# Side-chain swaps in a minibinder against a DMP19 domain protein

The target was a protein from Betaproteobacteria containing the C-terminal domain of the DNA mimic protein DMP19. The sequence used may cover only one domain.

Target sequence: MLPWNLEDWITDAGADVLEKHDADASSLSAIENAVYQVWLLDTEARNGGLSQYFCNHGRQQWAACQAAIAAVGLTSFPAFARALNAIVAGAEDPYAAIRQQGDPAEDLWYGYQSAIVQELKEAYNSAL

Its binding site was largely helical, mixing aromatic and aliphatic side chains with acidic and other polar groups. The binder was a minibinder of 63 residues.

Starting binder sequence: SEEERQRLKRNIELILKLLKVKGEEFEEIYAEAVEAAVRTLDETGSAREAHKAGGRVIAERLR

Binder helix 1 made most of the initial contacts. Its Glu4 and Arg7 lay against target Trp4, while Arg7 and Arg10 formed salt bridges with target Asp8 and Asp12, respectively. Further along, binder Leu14, Ile15 and Leu18 covered a surface that included target Trp39, Leu40 and Thr43. Binder Lys20, in a loop, paired with target Asp22, and binder Arg48, in helix 3, rested on target Tyr110.

All structures and binding outcomes here were computed, and none was tested by experiment. Each mutant was made from, and compared with, the best design up to that point, called the reference.

## 1. Methionine in place of Gly55

According to the model, methionine in place of binder Gly55 likely diminished binding greatly. The glycine, in helix 3, had only grazed target Asn47, and the mutant could not be placed reliably on the target. Glycine has no side chain, so there may have been no room for a long one. The starting design remained the reference.

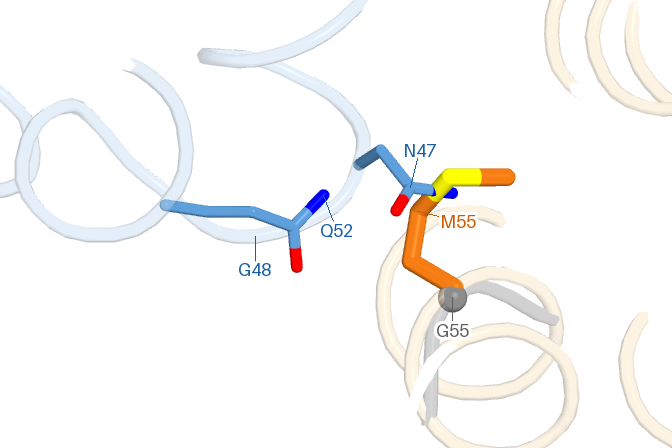
Methionine (orange) in place of binder Gly55 (gray), laid onto the earlier design's pose, with target Asn47, Gly48 and Gln52 in blue. Here and below, any dashes link polar atoms that lie close in one sampled model; some don't hold up in repeat predictions, and the text doesn't count them.

## 2. Leucine in place of Ile58

When leucine was introduced in place of binder Ile58, predicted binding was sharply weakened. This helix 3 residue had made only marginal contact with target Asn47, yet the mutant had no dependable binding mode and was dropped. The contacts did not explain this, though moving the side chain's branch point may have disturbed the binder's own packing.

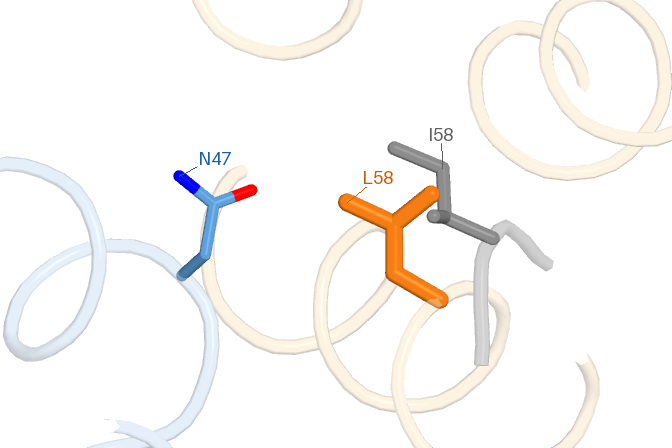
Leucine in place of binder Ile58, with target Asn47.

## 3. Glutamine in place of Asn11

Glutamine in place of binder Asn11 was predicted to be neutral for binding. The asparagine, in helix 1, had scarcely reached target Arg46. Glutamine, longer by a methylene group, packed against that arginine and hydrogen-bonded to both it and target Thr11. New hydrogen bonds replace bonds to water, which may be why they brought no net gain. The swap was not kept.

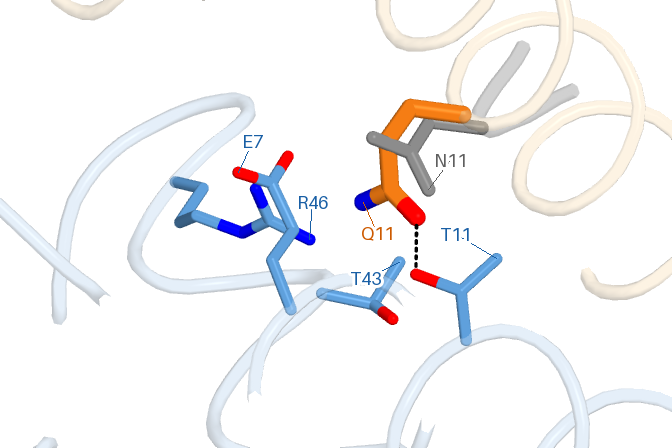
Glutamine in place of binder Asn11, with target Glu7, Thr11, Thr43 and Arg46.

## 4. Phenylalanine in place of Leu18

Phenylalanine in place of binder Leu18 was a large predicted regression from the reference. The leucine, late in helix 1, had nestled against target Trp39, Leu40 and His57, whereas the mutant gave no trustworthy complex. A broad, rigid ring perhaps fitted this patch less readily than leucine did. Leucine stayed.

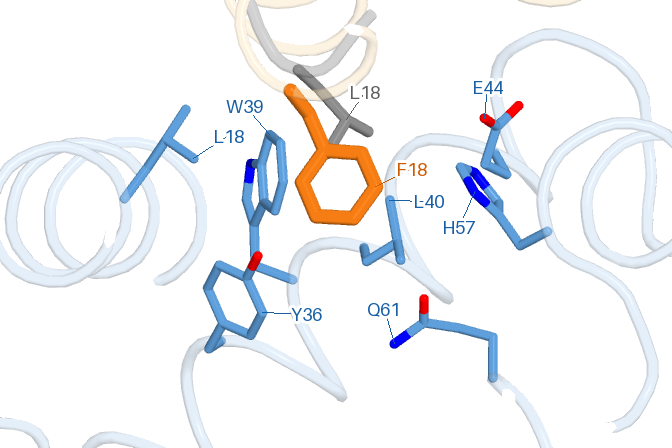
Phenylalanine in place of binder Leu18, with target residues including Trp39, Leu40 and His57.

## 5. Histidine in place of Asn11

Histidine in place of binder Asn11 appeared strongly favorable to modelled binding. Where asparagine had merely brushed target Arg46, histidine packed against it and hydrogen-bonded to target Glu7 and Thr11. Its ring offers a flat face together with nitrogens that can donate or accept hydrogen bonds, a plausible match for this polar patch. Since glutamine had added contacts without benefit, the geometry or choice of partners probably mattered more than simply making contact. This mutant became the reference.

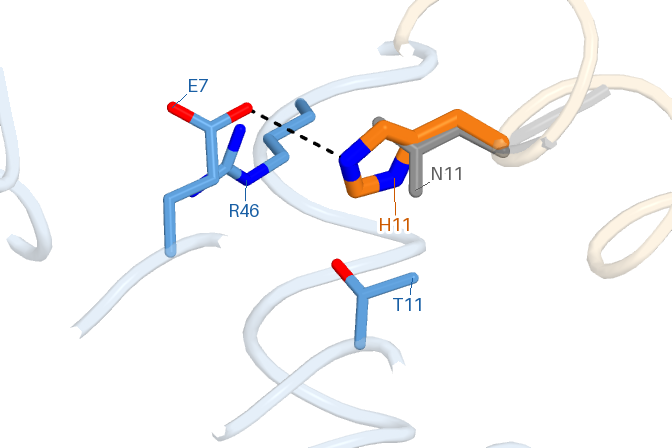
Histidine in place of binder Asn11, with target Glu7, Thr11 and Arg46.

## 6. Phenylalanine in place of Leu18, alongside His11

By the model's account, phenylalanine in place of binder Leu18 likely diminished binding in the new reference too. This time the ring kept leucine's contacts with target Trp39, Leu40 and His57 and added the target's own Leu18. Binder Leu14 also reached that target leucine, and binder His11 gained a hydrogen bond to target Asn47, while binder Ile15 lost its packing there. The bulkier ring may have nudged the helix into a poorer fit, and the swap was discarded.

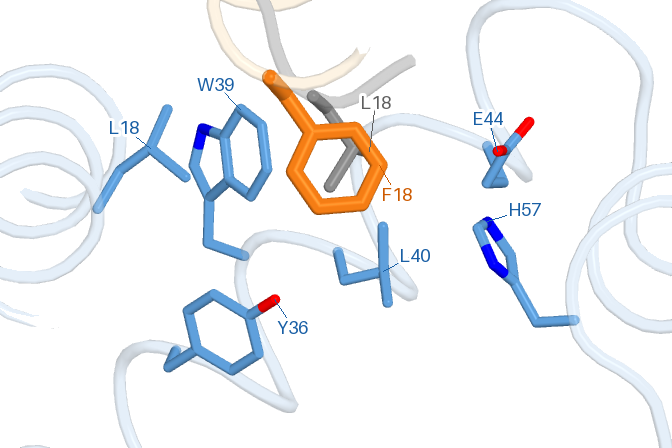
Phenylalanine in place of binder Leu18, with target residues including Leu18, Trp39, Leu40 and His57.

## 7. Asparagine in place of Leu19

With asparagine introduced in place of binder Leu19, predicted binding was essentially unchanged. The leucine, at the end of helix 1, had lightly touched target Glu44 and Asn56. Asparagine held no lasting contact, and binder Leu18 came away from target His57. Leu19 had apparently contributed little, but it stayed in the reference.

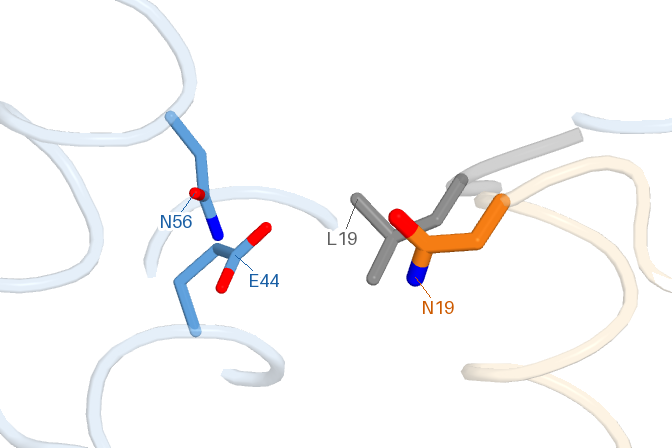
Asparagine in place of binder Leu19, with target Glu44 and Asn56.

## 8. Tyrosine in place of Arg7

Tyrosine in place of binder Arg7 was predicted to be highly detrimental to binding. The arginine, early in helix 1, had leaned on target Trp4 and formed a salt bridge with target Asp8. With tyrosine, no convincing docked arrangement emerged. The swap both removed a charge and replaced a flexible chain with a bulky ring, and this mutant alone could not separate those effects. Arginine was retained.

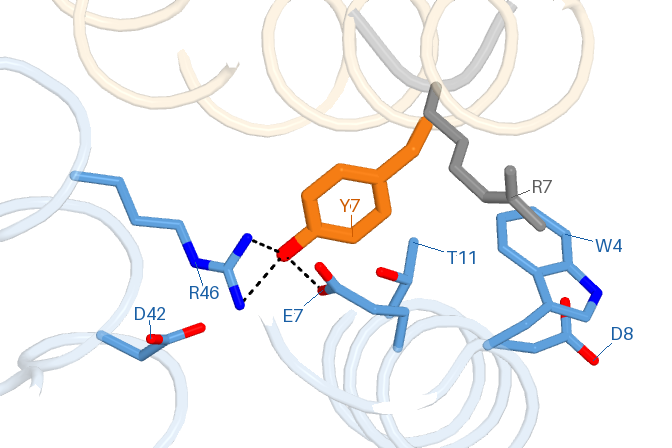
Tyrosine in place of binder Arg7, with target residues including Trp4, Glu7 and Asp8.

## 9. Glutamine in place of Leu19

Glutamine in place of binder Leu19 amounted to no predicted change from the reference. Like leucine, it only skimmed target Glu44 and Asn56, and binder Leu18 again lost contact with target His57. Placing an amide near these polar groups was evidently not enough to engage them, and the reference stood.

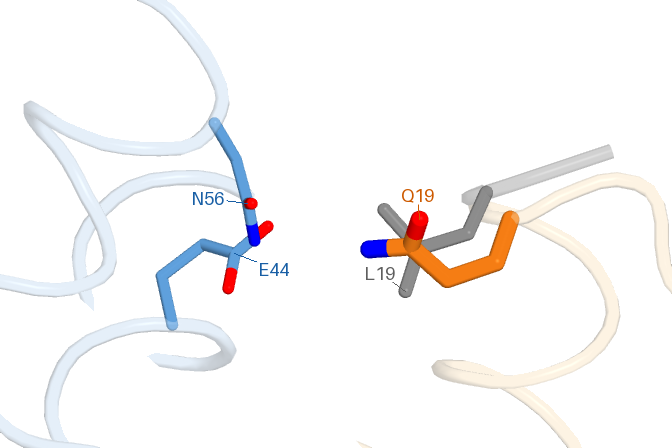
Glutamine in place of binder Leu19, with target Glu44 and Asn56.

## 10. Tyrosine in place of Leu19

Tyrosine in place of binder Leu19 seemed favorable to binding in the prediction. It turned leucine's glancing contacts into packing against target Glu44 and hydrogen bonds with target Glu44, Gln52 and Asn56, although binder Leu18 once more left target His57. The rigid ring probably held its hydroxyl within a polar cluster that neither amide had engaged. This mutant, carrying His11 and Tyr19, became the reference.

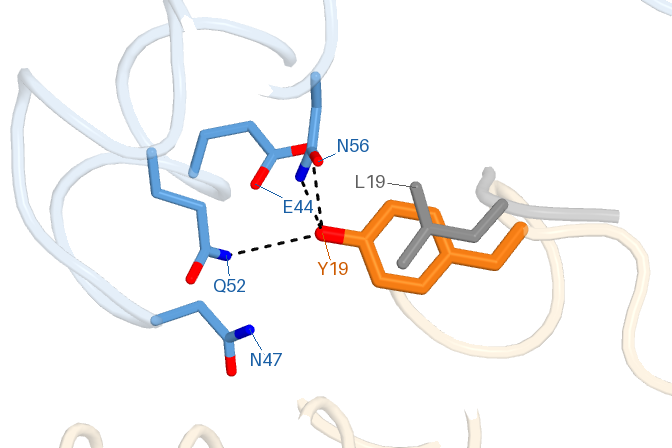
Tyrosine in place of binder Leu19, with target Glu44, Asn47, Gln52 and Asn56.

## 11. Threonine in place of Ile15

The model indicated that threonine in place of binder Ile15 likely enhanced binding. The isoleucine, in helix 1, had rested against target Thr43 and Asn47. Threonine exchanged that packing for a hydrogen bond to target Asn47, and binder His11, a helical turn away, gained one to the same residue. Threonine branches like isoleucine but is smaller and bears a hydroxyl, which plausibly suited the target's amide better than hydrocarbon did. The swap joined His11 and Tyr19 in the reference.

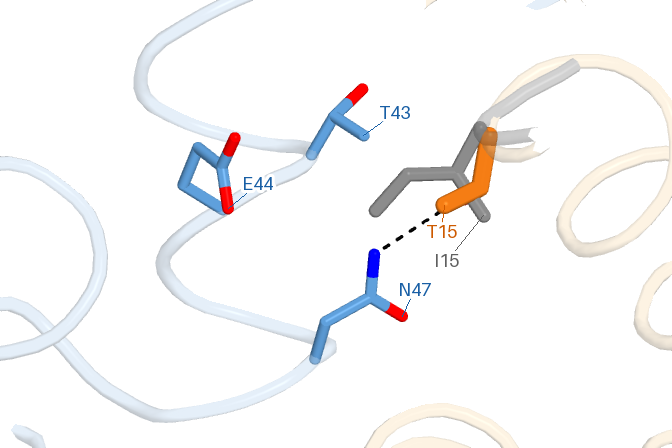
Threonine in place of binder Ile15, with target Thr43, Glu44 and Asn47.

## 12. Glutamate in place of Arg7

Introducing glutamate in place of binder Arg7 left predicted binding about the same. Glutamate still lay against target Trp4, but lost the salt bridge to target Asp8 and pressed against the like-charged target Glu7. New contacts may have compensated: binder Glu3 met target Trp4, binder Leu14 met target Trp39, and binder His51 hydrogen-bonded to target Arg46.

Tolerance of a reversed charge suggested that tyrosine's difficulty here had come from its shape more than from the missing salt bridge. The reference kept Arg7.

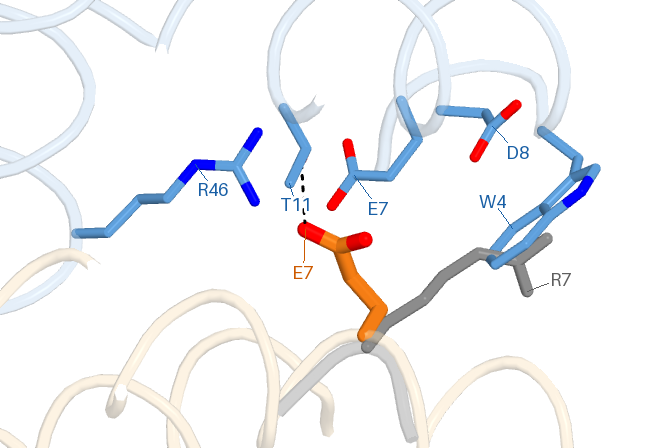
Glutamate in place of binder Arg7, with target residues including Trp4, Glu7 and Asp8.

## 13. Glutamate in place of Lys52

Applied to this binder, glutamate in place of Lys52 was predicted to be neutral. The lysine, in helix 3, had made faint contact with target Arg46 and Asn47. Glutamate brought a negative charge near target Asp107, while binder Arg48 gained a salt bridge to that aspartate. Repulsion and attraction may have cancelled, and the swap was set aside.

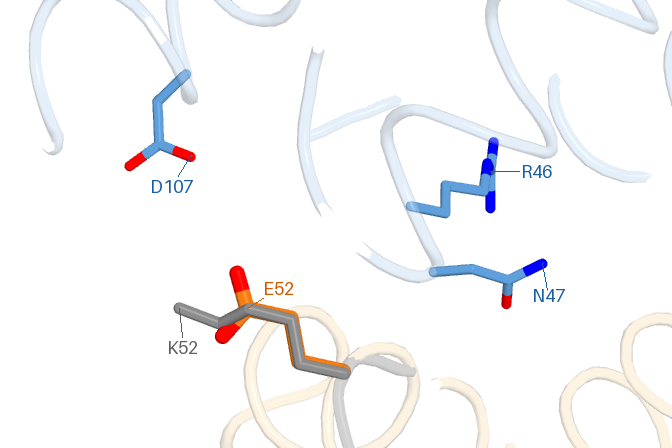
Glutamate in place of binder Lys52, with target Arg46, Asn47 and Asp107.

## 14. Lysine in place of Tyr19

Lysine in place of binder Tyr19 registered as no real change in predicted binding. Tyrosine's packing and its hydrogen bonds to target Glu44, Gln52 and Asn56 gave way to a salt bridge with Glu44. Both side chains engaged that glutamate, unlike leucine, asparagine or glutamine, so reaching it may have been the main requirement here. Tyrosine was carried forward.

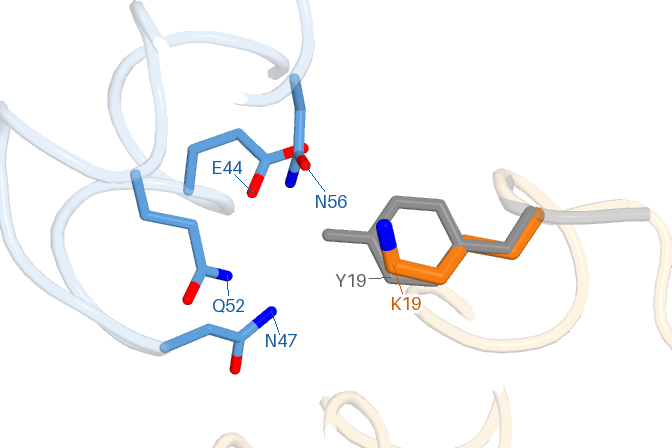
Lysine in place of binder Tyr19, with target Glu44, Asn47, Gln52 and Asn56.

## 15. Glutamate in place of Gln6

Glutamate in place of binder Gln6 appeared inconsequential for computed binding. Although in helix 1, neither side chain made persistent contact with the target, so the added charge presumably faced solvent. The reference was unchanged.

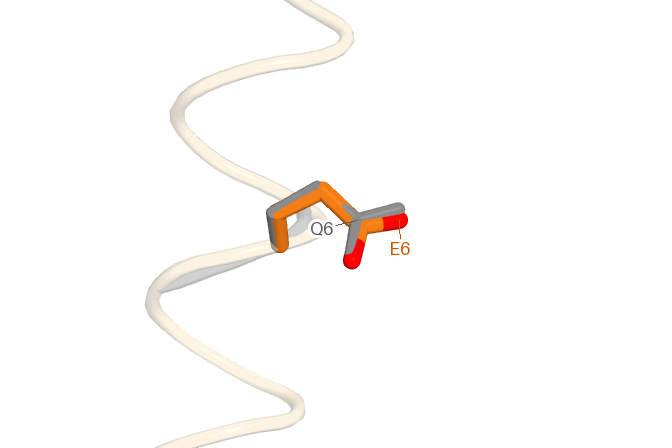
Glutamate in place of binder Gln6, with no target residue near enough to draw.

## 16. Methionine in place of Leu18

From the model, methionine in place of binder Leu18 likely had no effect on binding. In this reference, the leucine touched target Leu18, Trp39 and Leu40. Methionine gave up the first, kept the others and extended to target Thr43 and Glu44. Its flexible hydrophobic chain could probably adapt to the patch more easily than phenylalanine's ring. It was not adopted.

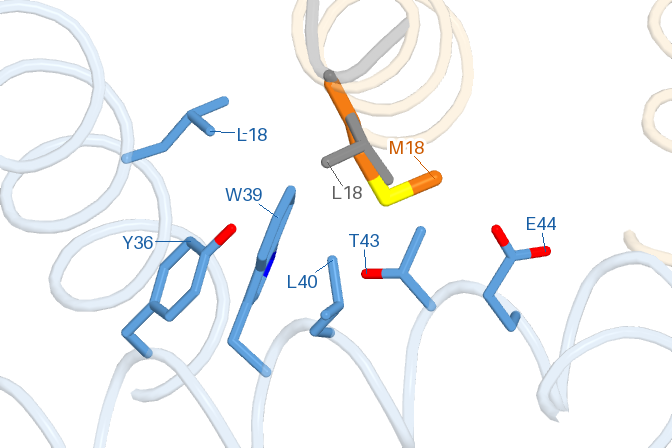
Methionine in place of binder Leu18, with target residues including Trp39, Leu40, Thr43 and Glu44.

## 17. Histidine in place of Arg56

When histidine was put in place of binder Arg56, expected binding hardly moved. Both residues only brushed target Asn47 from helix 3, suggesting that little depended on this side chain. Arginine stayed.

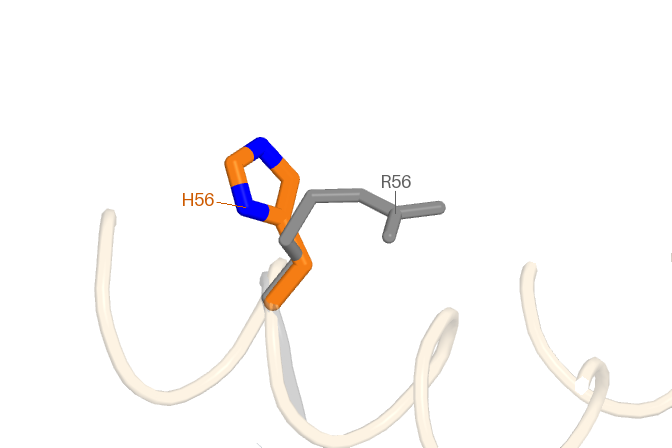
Histidine in place of binder Arg56, with no target residue close enough to be shown.

## 18. Arginine in place of Glu4

Arginine in place of binder Glu4 was predicted to be neutral for binding. Either residue lay against target Trp4 from the start of helix 1, so the contact probably relied on their methylene groups more than their charge. Binder His11 gained packing against target Asn47, and binder His51 a hydrogen bond to target Arg46, without overall benefit. Glu4 was retained.

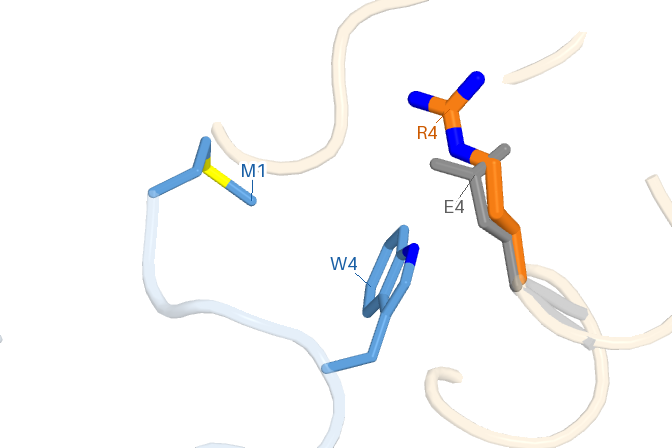
Arginine in place of binder Glu4, with target Met1 and Trp4.

## 19. Arginine in place of His11

Arginine in place of binder His11 came out level with the reference in predicted binding. By this stage, histidine packed against target Thr43 and Arg46 and hydrogen-bonded to target Asn47. Arginine instead formed salt bridges with target Glu7 and Asp42 and a hydrogen bond to target Thr11. It still lay against target Arg46, where repulsion between positive charges may have offset the new attractions. Histidine remained.

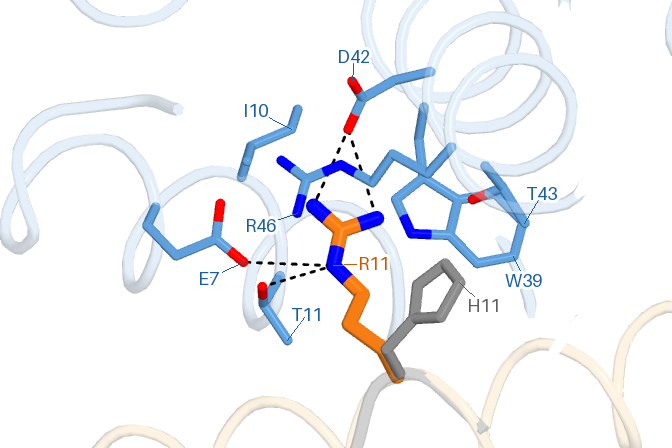
Arginine in place of binder His11, with target residues including Glu7, Thr11, Asp42 and Arg46.

## The resulting design and the target's preferences

The best design overall carried histidine in place of Asn11, threonine in place of Ile15 and tyrosine in place of Leu19, all along one face of helix 1. It was predicted to bind far better than the starting design, and its interface was modelled with confidence.

Final binder sequence: SEEERQRLKRHIELTLKLYKVKGEEFEEIYAEAVEAAVRTLDETGSAREAHKAGGRVIAERLR

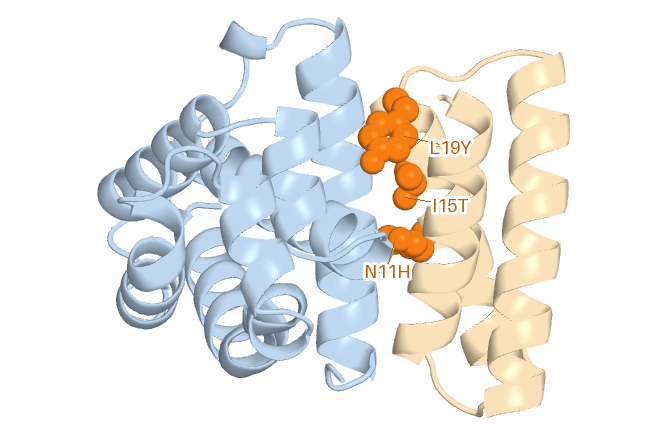
The final complex, with the target pale blue, the binder pale orange and the side chains that differ from the start as orange spheres.

The predictions favored a binder whose first helix met the polar surface around target Glu44, Arg46 and Asn47 with well-placed polar groups. That meant histidine or arginine at binder position 11, a small hydrogen-bonding threonine at 15, and tyrosine or lysine at 19, long enough to engage target Glu44. Beside these, binder position 18 did best with a nonaromatic hydrophobic chain, leucine or methionine, against target Trp39 and Leu40.

Binder positions 4 and 7 covered target Trp4, and each accepted a flexible side chain of either charge. Binder Arg10, Leu14, Lys20, Ala47, Arg48 and His51 completed the interface but were never varied, while the swaps at 6, 52 and 56 made little predicted difference. The predictions argued against tyrosine at binder position 7 and phenylalanine at 18, and against methionine at 55 or leucine at 58, where even residues at the fringe of the interface proved sensitive to replacement.